# Substitutions in a minibinder against a Lentzea HicB antitoxin

The target is a HicB family antitoxin from a type II toxin-antitoxin system of Lentzea, or possibly one domain of that protein.

Target sequence: MSAAVHFESYSEGRANLKTLLDAAEQGRVATLRRDRHTAVVVDSDRMRHFLSSVVPSHASVVPENGGWSVFIPGLPVSADGNSFDEAITEMIDALREYAEDWQARLRDAPNHRENWGIVALIVLSTDEQLQAWLVG

The starting design is a 70-residue minibinder: RIGHVIERPDDPDIDLILARYNPSTGRLRALVFFVDGRIEEVRIPLPEAAARDRDAVLAAIKRELERLRQ

A model of the two together, with the target as the first chain:
């Protein structure tokens, strides 16, 4: 595995974007400094795998009123359905709505800014991956 | 699915409401975003005709929030 890749300025990063992207794809640490901030370029599948291992859902899927309810303790997202599969599908849709709303309106809200990890996981996951995350 | 986005409803404590109705279960689910940063989730049985009416949805959410405060 080759050493980490880093560019110290916006101009260097732009000139070497392919090198940054290739490094990330290979699983190398790839960073770019712009002014006072350093960004990390990470392969999305690697990031998703990491997030899924450190941000468990703790979702509860329970029978209720002849159907199913799904909720995640500590997150204001829940769903229901007449079947298990419908409830999971509705929960996935609710999670995607939350992630969109978080990015648009909640990033700096006092009781929601800590949810970046869950939001990133939702955005980076397919529906099938979210289903596995919910029931795993 | 029937959804409503209600920005700055006529309530000084509430900033935003995102509501979604599931016709299969007959339930409205709403996320209520308060100006102080709190978020509350409410689930309300509601007829589909009422779920299509933004004012009826807002009224139902406000009634449920008041009930939960008691």
């Amino acid at each position: 595995m080759s050493a980490a890749v880093h560019f110290e300025s916006y101009s260097e990063g732009r000139a070497n974007l392919k090198t940054l992207l290739d490094a990330a794809e290979q699983g190398r640490v790839a960073t770019l400094r712009r002014d006072r901030h350093t960004a990390v370029v990470v392969d999305s599948d690697r990031m998703r795998h990491f997030l899924s291992s450190v941000v468990p859902s703790h979702a509860s899927v329970v029978p209720e009123n002849g159907g199913w309810s799904v909720f995640i303790p500590g997150l204001p997202v829940s769903a229901d359905g007449n079947s298990f599969d419908e409830a999971i599908t509705e929960m996935i849709d609710a999670l995607r709505e939350y992630a969109e709303d978080w990015q648009a309106r909640l990033r700096d809200a006092p009781n929601h800014r800590e949810n970046w990890g869950i939001v990133a996981l939702i955005v980076l996951s397919t529906d099938e991956q979210l289903q596995a995350w919910l029931v795993g | 699915r029937i959804g409503h986005v209600i920005e700055r409803p006529d309530d000084p404590d509430i900033d935003l409401i995102l509501a979604r109705y599931n016709p299969s279960t007959g339930r409205l689910r709403a996320l209520v975003f308060f100006v102080d940063g709190r978020i509350e989730e409410v689930r309300i049985p509601l007829p589909e005709a009422a779920a299509r009416d933004r004012d009826a949805v807002l009224a139902a959410i406000k009634r449920e929030l008041e009930r939960l405060r008691q």

The target site comprises an acidic helical face (Glu86, Glu90, Asp93, Glu97, Asp101), strand residues including Glu64, Ser69 and Ser78 to Gly81, and loops bearing Pro76, Asn82, Arg105, Leu106 and Pro110 to His112. The binder meets it with four strands and neighbouring loops. In this account, residues numbered 64 or higher are the target's and the rest are the binder's.

All structures and binding effects described here are computed, and none is measured. Each mutant is compared with the parent sequence, the best design up to that point.

## Glutamate 41 to methionine

Changing glutamate 41 to methionine is predicted to weaken binding. Glu41, on the binder's fourth strand, hydrogen bonds to target Ser78, a role methionine is poorly suited to fill. The mutant cannot be placed reliably on the target, so its contacts offer no explanation. The parent sequence is kept.

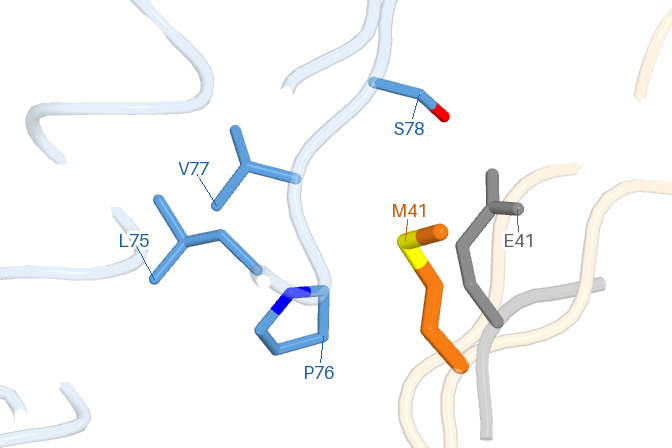
Glutamate 41 to methionine near Pro76, Val77 and Ser78, with the old side chain gray, the new one orange and target residues blue. The close-ups each come from a single predicted structure, whose polar contacts are dashed; the text follows the consensus of the predictions, so the two can differ.

## Phenylalanine 33 to aspartate

Replacing phenylalanine 33 with aspartate is predicted to strengthen binding greatly. On the third strand, the ring's contact with target Leu106 gives way to a hydrogen bond with His112. The binder shifts, bringing Leu16 against Leu106 and Leu18 against Tyr98 instead of Asp101, while Arg29 and Gly37 lose hydrogen bonds. The polar contact, the new placement or both may be responsible. This mutant becomes the parent sequence.

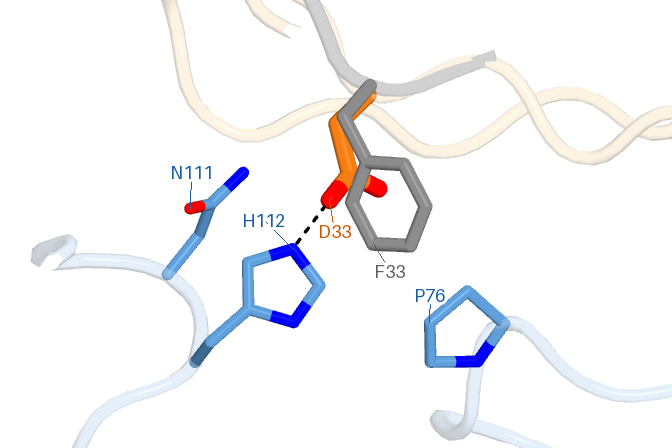
Phenylalanine 33 to aspartate near Pro76, Asn111 and His112, with the old binder laid onto the new pose.

## Valine 5 to glutamine

The substitution of valine 5 to glutamine is predicted to weaken binding sharply. Val5, on the first strand, only grazes target Asp101 and Arg105, whereas glutamine lies against Arg105 and hydrogen bonds to it. However, the binder moves, separating Arg1 from Asp93, Leu18 from Tyr98 and the Ser24 backbone from Asn82. These losses appear to outweigh the local gain, and Val5 stays.

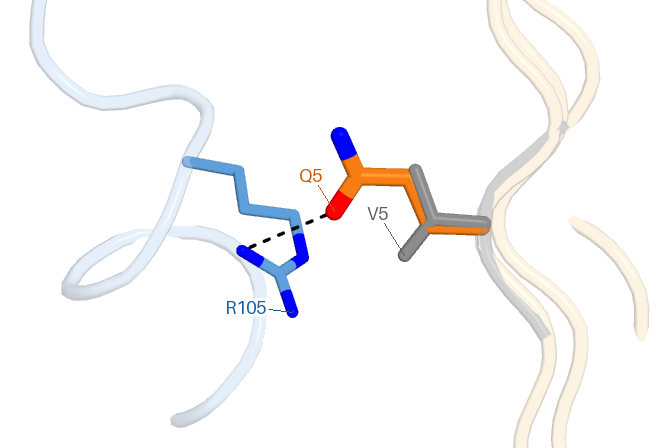
Valine 5 to glutamine beside Arg105, with the old binder superimposed on the new pose.

## Leucine 31 to alanine and glutamate 41 to methionine

Together, leucine 31 to alanine and glutamate 41 to methionine are predicted to strengthen binding. Ala31, on the third strand, keeps leucine's contact with target Pro76 but no longer reaches Val77. Met41 trades the Ser78 hydrogen bond for nonpolar packing against Pro76, and Arg29 gains a bond to Ser78.

The smaller residue may make room for methionine, which fared poorly alone. That earlier mutant also had Phe33, however, and alanine is untested alone, so neither substitution can take the credit. Both enter the parent sequence.

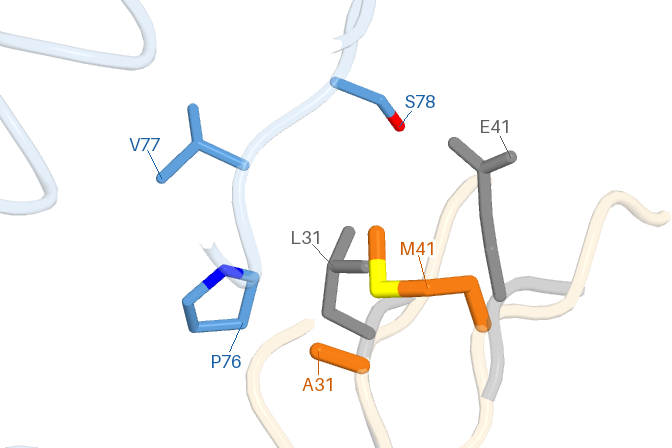
Leucine 31 to alanine and glutamate 41 to methionine beside Pro76, Val77 and Ser78.

## Arginine 29 to tyrosine and isoleucine 39 to phenylalanine

Combining arginine 29 to tyrosine with isoleucine 39 to phenylalanine leaves predicted binding about the same. On the third strand, Tyr29 gives up salt bridges to target Glu64 and Asp80 and hydrogen bonds to Ser69 and Ser78, but bonds to Asp80 through its hydroxyl. Phe39, on the fourth strand, adds Gly74 to isoleucine's contacts with Pro76 and Asn111. The effects may be small or may cancel, and neither substitution is retained.

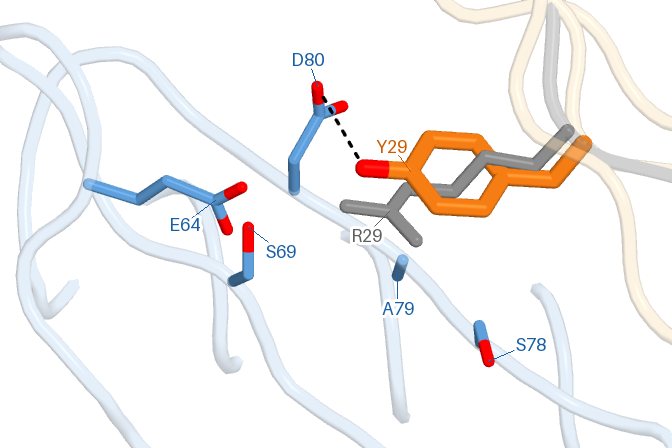
Arginine 29 to tyrosine with Glu64, Ser69, Ser78, Ala79 and Asp80.

## Threonine 25 to serine

A large loss of binding strength is predicted for threonine 25 to serine. This loop threonine hydrogen bonds to target Asp80 and rests against Asp80 and Gly81, while serine scarcely reaches Asp80. Neighbouring Ser24 loses its bonds to Asn82 and Glu86, and Arg29 its salt bridge to Glu64. Threonine's extra methyl group probably helps seat the whole loop. Thr25 stays.

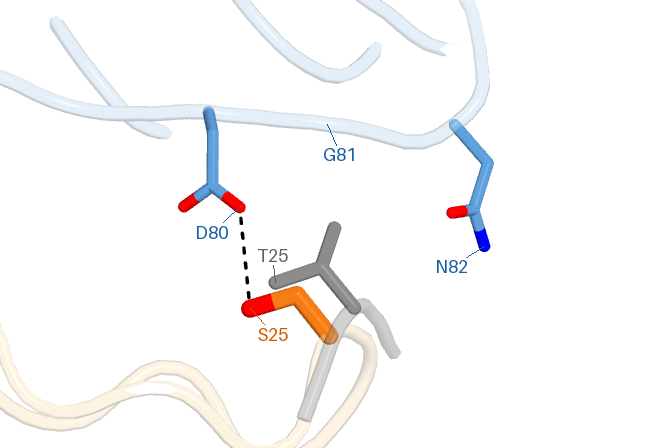
Threonine 25 to serine beside Asp80, Gly81 and Asn82.

## Glutamate 7 to isoleucine

Predicted binding is essentially unchanged by glutamate 7 to isoleucine. The first strand loses its salt bridge to target Arg105, and isoleucine finds no lasting partner. Val5 also leaves Arg105, but new contacts from His4 to Glu97 and Asp101, and from Ile6 to Asp101, may compensate. The parent sequence keeps Glu7.

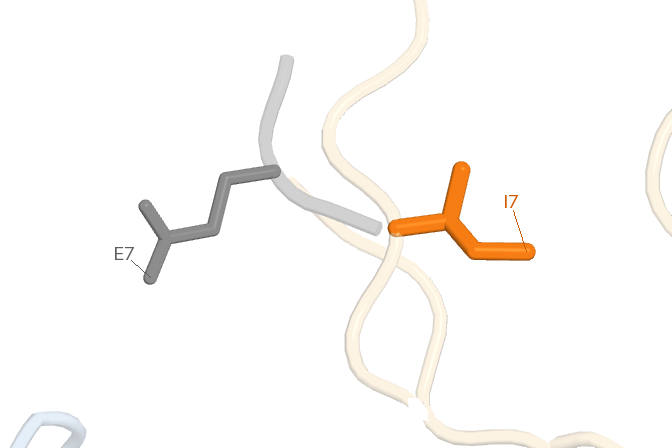
Glutamate 7 to isoleucine, with the old binder laid onto the new pose and no target residue near enough to draw.

## Arginine 29 to histidine

Changing arginine 29 to histidine is predicted to strengthen binding. Histidine forgoes the salt bridges to target Glu64 and Asp80 and the bond to Ser69, but hydrogen bonds to both Ser78 and Asp80 and still covers Ser78 to Asp80. Binder Arg43 takes over the Ser69 bond. A compact ring bonding to both strand residues may suit this surface better than a long, flexible cation. His29 joins the parent sequence.

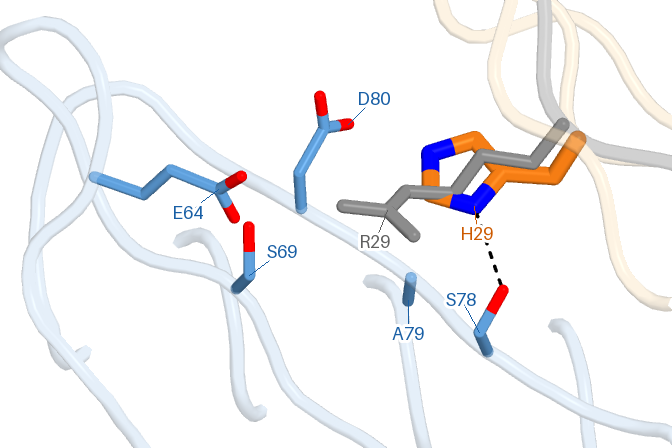
Arginine 29 to histidine with Glu64, Ser69, Ser78, Ala79 and Asp80.

## Aspartate 33 to asparagine

Exchanging aspartate 33 for asparagine makes little difference to predicted binding. The amide retains the hydrogen bond to target His112, though with less packing against it. This suggests that the position needs a small hydrogen-bonding group more than a negative charge. Asp33 remains.

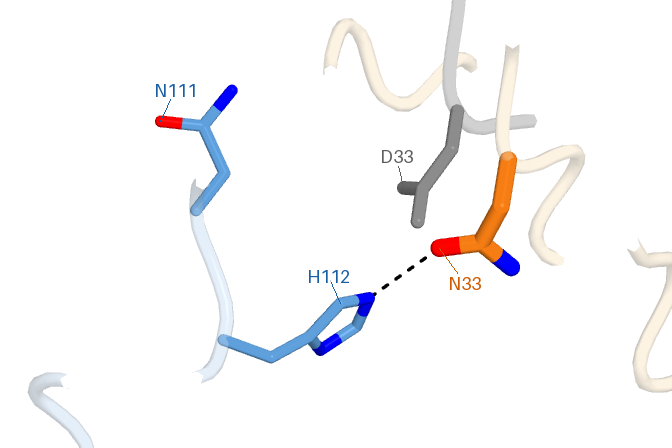
Aspartate 33 to asparagine beside Asn111 and His112.

## Histidine 29 to arginine and aspartate 33 to phenylalanine

Reverting histidine 29 to arginine and aspartate 33 to phenylalanine is predicted to weaken binding greatly. Arg29 forms a salt bridge with target Asp80 but lacks the Ser78 hydrogen bond. Phe33 touches Pro76, Leu106 and His112 without bonding to His112, and Ile39 loses Pro76 and Asn111. The result agrees with the earlier single substitutions, although each reversion's share is unknown. The parent sequence stands.

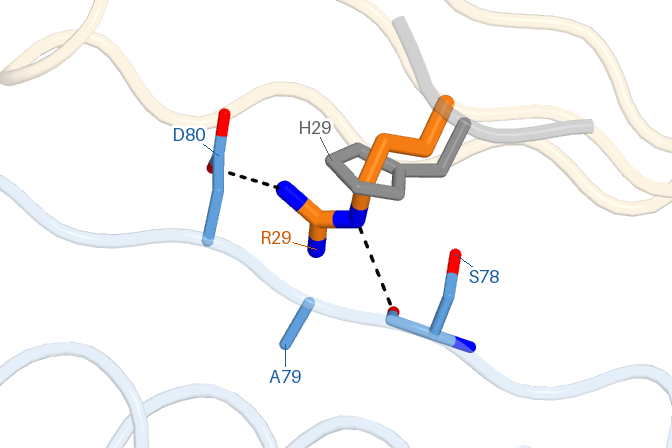
Histidine 29 to arginine over Ser78, Ala79 and Asp80.

## Arginine 20 to glutamate and serine 24 to alanine

Binding is predicted to weaken sharply with arginine 20 to glutamate and serine 24 to alanine. Arg20, on the second strand, forms salt bridges with target Glu90 and Glu97, whereas Glu20 puts a like charge near Glu97. In the loop, Ala24 keeps the backbone bond to Asn82 but has no hydroxyl for Glu86. Both changes plausibly cost affinity at this acidic helix, and neither is kept.

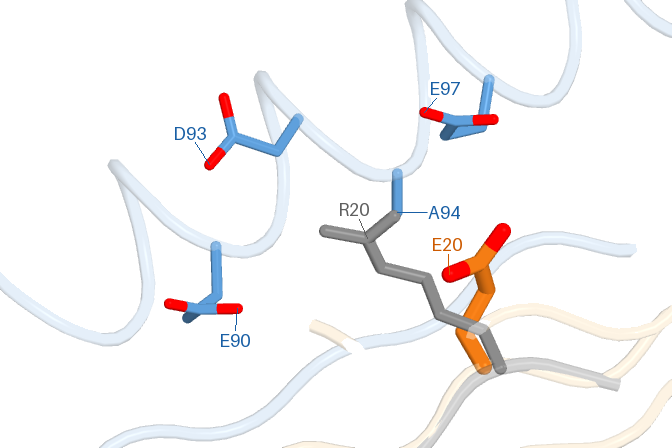
Arginine 20 to glutamate facing Glu90, Asp93, Ala94 and Glu97.

## Valine 5 to tyrosine

The substitution of valine 5 to tyrosine has no clear effect on predicted binding. Valine now touches target Arg105, and the larger ring reaches Asp101 as well, but Glu7 loses its Arg105 salt bridge. As with glutamine, extra contact here comes with a loss elsewhere. Val5 is retained.

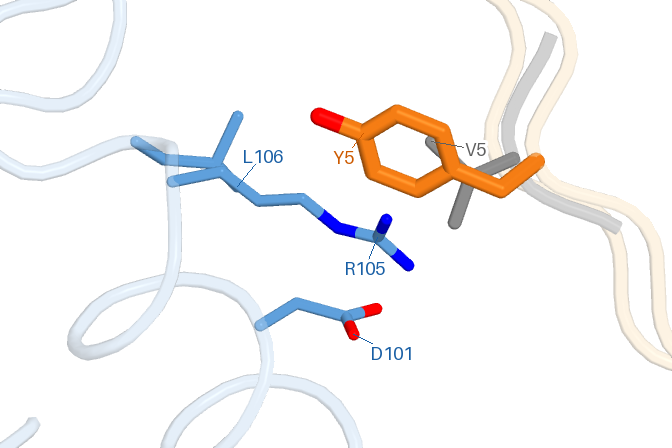
Valine 5 to tyrosine near Asp101, Arg105 and Leu106.

## Serine 24 to asparagine and histidine 29 to isoleucine

Pairing serine 24 to asparagine with histidine 29 to isoleucine is predicted to weaken binding. Asn24 preserves the bonds to target Asn82 and Glu86 and adds packing against Glu86. Ile29 covers the same strand residues as histidine but cannot hydrogen bond to Ser78 or Asp80. Elsewhere, Asn22 leaves Glu90 and Gly37 loses its bond to Asn111. The missing polar contacts are a likely cause, though neither substitution is isolated. Both are dropped.

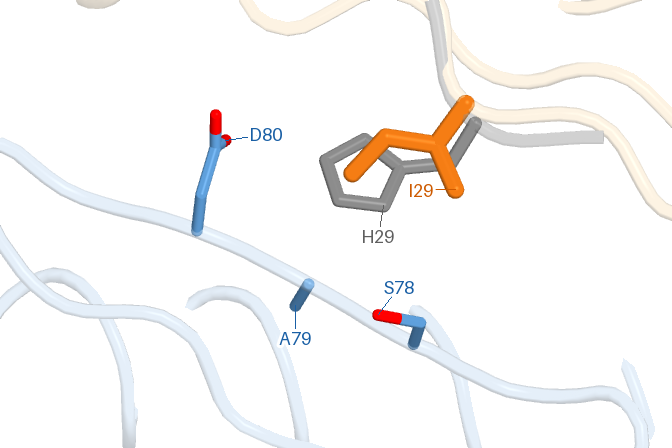
Histidine 29 to isoleucine over Ser78, Ala79 and Asp80.

## Aspartate 33 to methionine

Weaker binding is predicted for aspartate 33 to methionine. Like phenylalanine, methionine lies against target Pro76, Leu106 and His112 without the His112 hydrogen bond. Across the residues tried here, that bond appears to matter more than nonpolar contact. The parent sequence keeps Asp33.

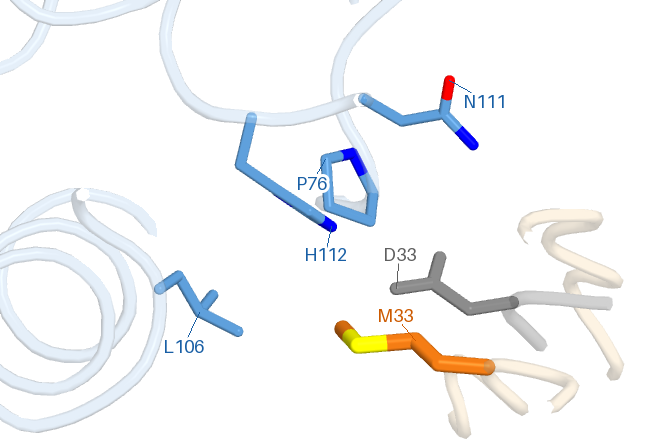
Aspartate 33 to methionine among Pro76, Leu106, Asn111 and His112.

## Arginine 27 to glutamate

Changing arginine 27 to glutamate is predicted to weaken binding. The third strand loses a salt bridge to target Asp80 and instead sets a carboxylate against it, which is probably repulsive. The Gly37 backbone bond to Asn111 also disappears. Arg27 stays.

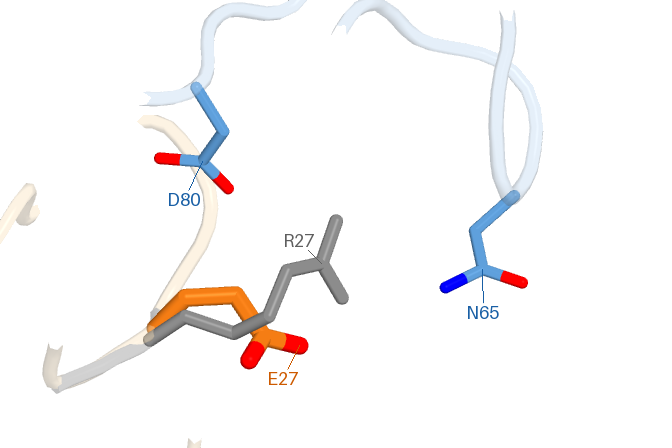
Arginine 27 to glutamate near Asn65 and Asp80.

## Glycine 37 to leucine

Replacing glycine 37 with leucine is predicted to strengthen binding. This fourth-strand position keeps its backbone hydrogen bond to target Asn111 and gains a side chain that rests on Pro110 and Asn111. Other contacts rearrange, with Leu16 meeting Arg105, Leu18 moving from Tyr98 to Asp101, and Ile39 leaving Asn111. Covering the nonpolar proline ring without losing the backbone bond probably explains the gain. Leu37 enters the parent sequence.

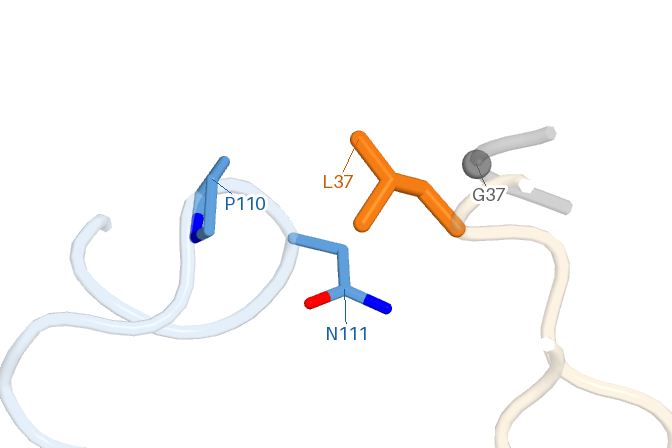
Glycine 37 to leucine beside Pro110 and Asn111.

## Arginine 20 to serine and serine 24 to arginine

The combination of arginine 20 to serine and serine 24 to arginine is predicted to weaken binding. Ser20 offers only a hydrogen bond to target Glu97 in place of the Glu90 and Glu97 salt bridges and packing along the helix. Arg24 forms a salt bridge with Glu86 but loses the backbone bond to Asn82. The relocated charge apparently does not make up for these losses, and the parent sequence is kept.

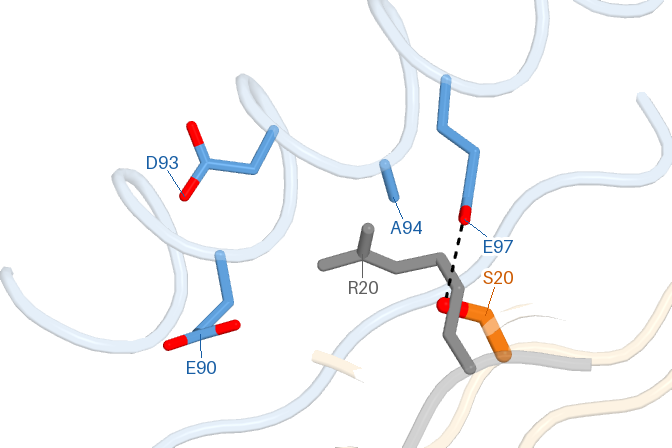
Arginine 20 to serine facing Glu90, Asp93, Ala94 and Glu97.

## The final design

The best design carries arginine 29 to histidine, leucine 31 to alanine, phenylalanine 33 to aspartate, glycine 37 to leucine and glutamate 41 to methionine. It is predicted to bind far more strongly than the starting design, and its interface is modelled with confidence.

Final sequence: RIGHVIERPDDPDIDLILARYNPSTGRLHAAVDFVDLRIEMVRIPLPEAAARDRDAVLAAIKRELERLRQ

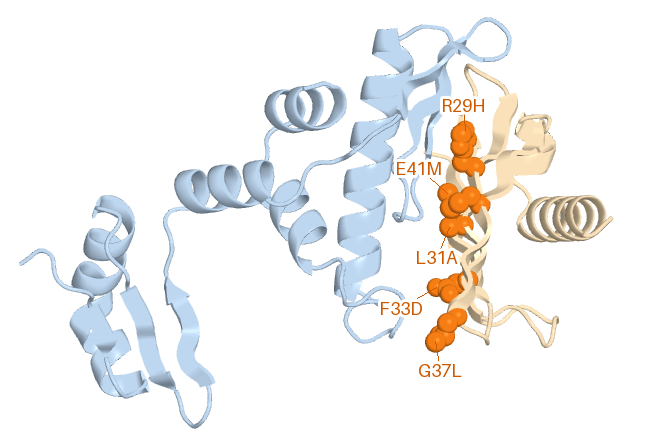
The final complex, with the target pale blue, the binder pale orange and side chains that differ from the start as orange spheres.

## What the target wants from a binder

At the target's acidic helix, the predictions favor Arg20 bridging Glu90 and Glu97, with Ser24 bonding to Asn82 and Glu86, although these positions are only changed in pairs. Around target Asp80, they favor Thr25 with its methyl group, a positive Arg27, and His29 bonding to both Ser78 and Asp80.

At target His112, they favor a small polar residue in position 33, either aspartate or asparagine. Nonpolar side chains suit the target's prolines, with Leu37 on Pro110 and Ile39 and Met41 on Pro76, the methionine being favored in company with Ala31. The first strand, near target Arg105, tolerates tyrosine at 5 or isoleucine at 7 without predicted gain.

The predictions argue against acidic residues at 20 or 27, serine at 25, bulky nonpolar residues at 33 and glutamine at 5. An added contact is no guarantee of stronger predicted binding, particularly when existing hydrogen bonds are lost along with it.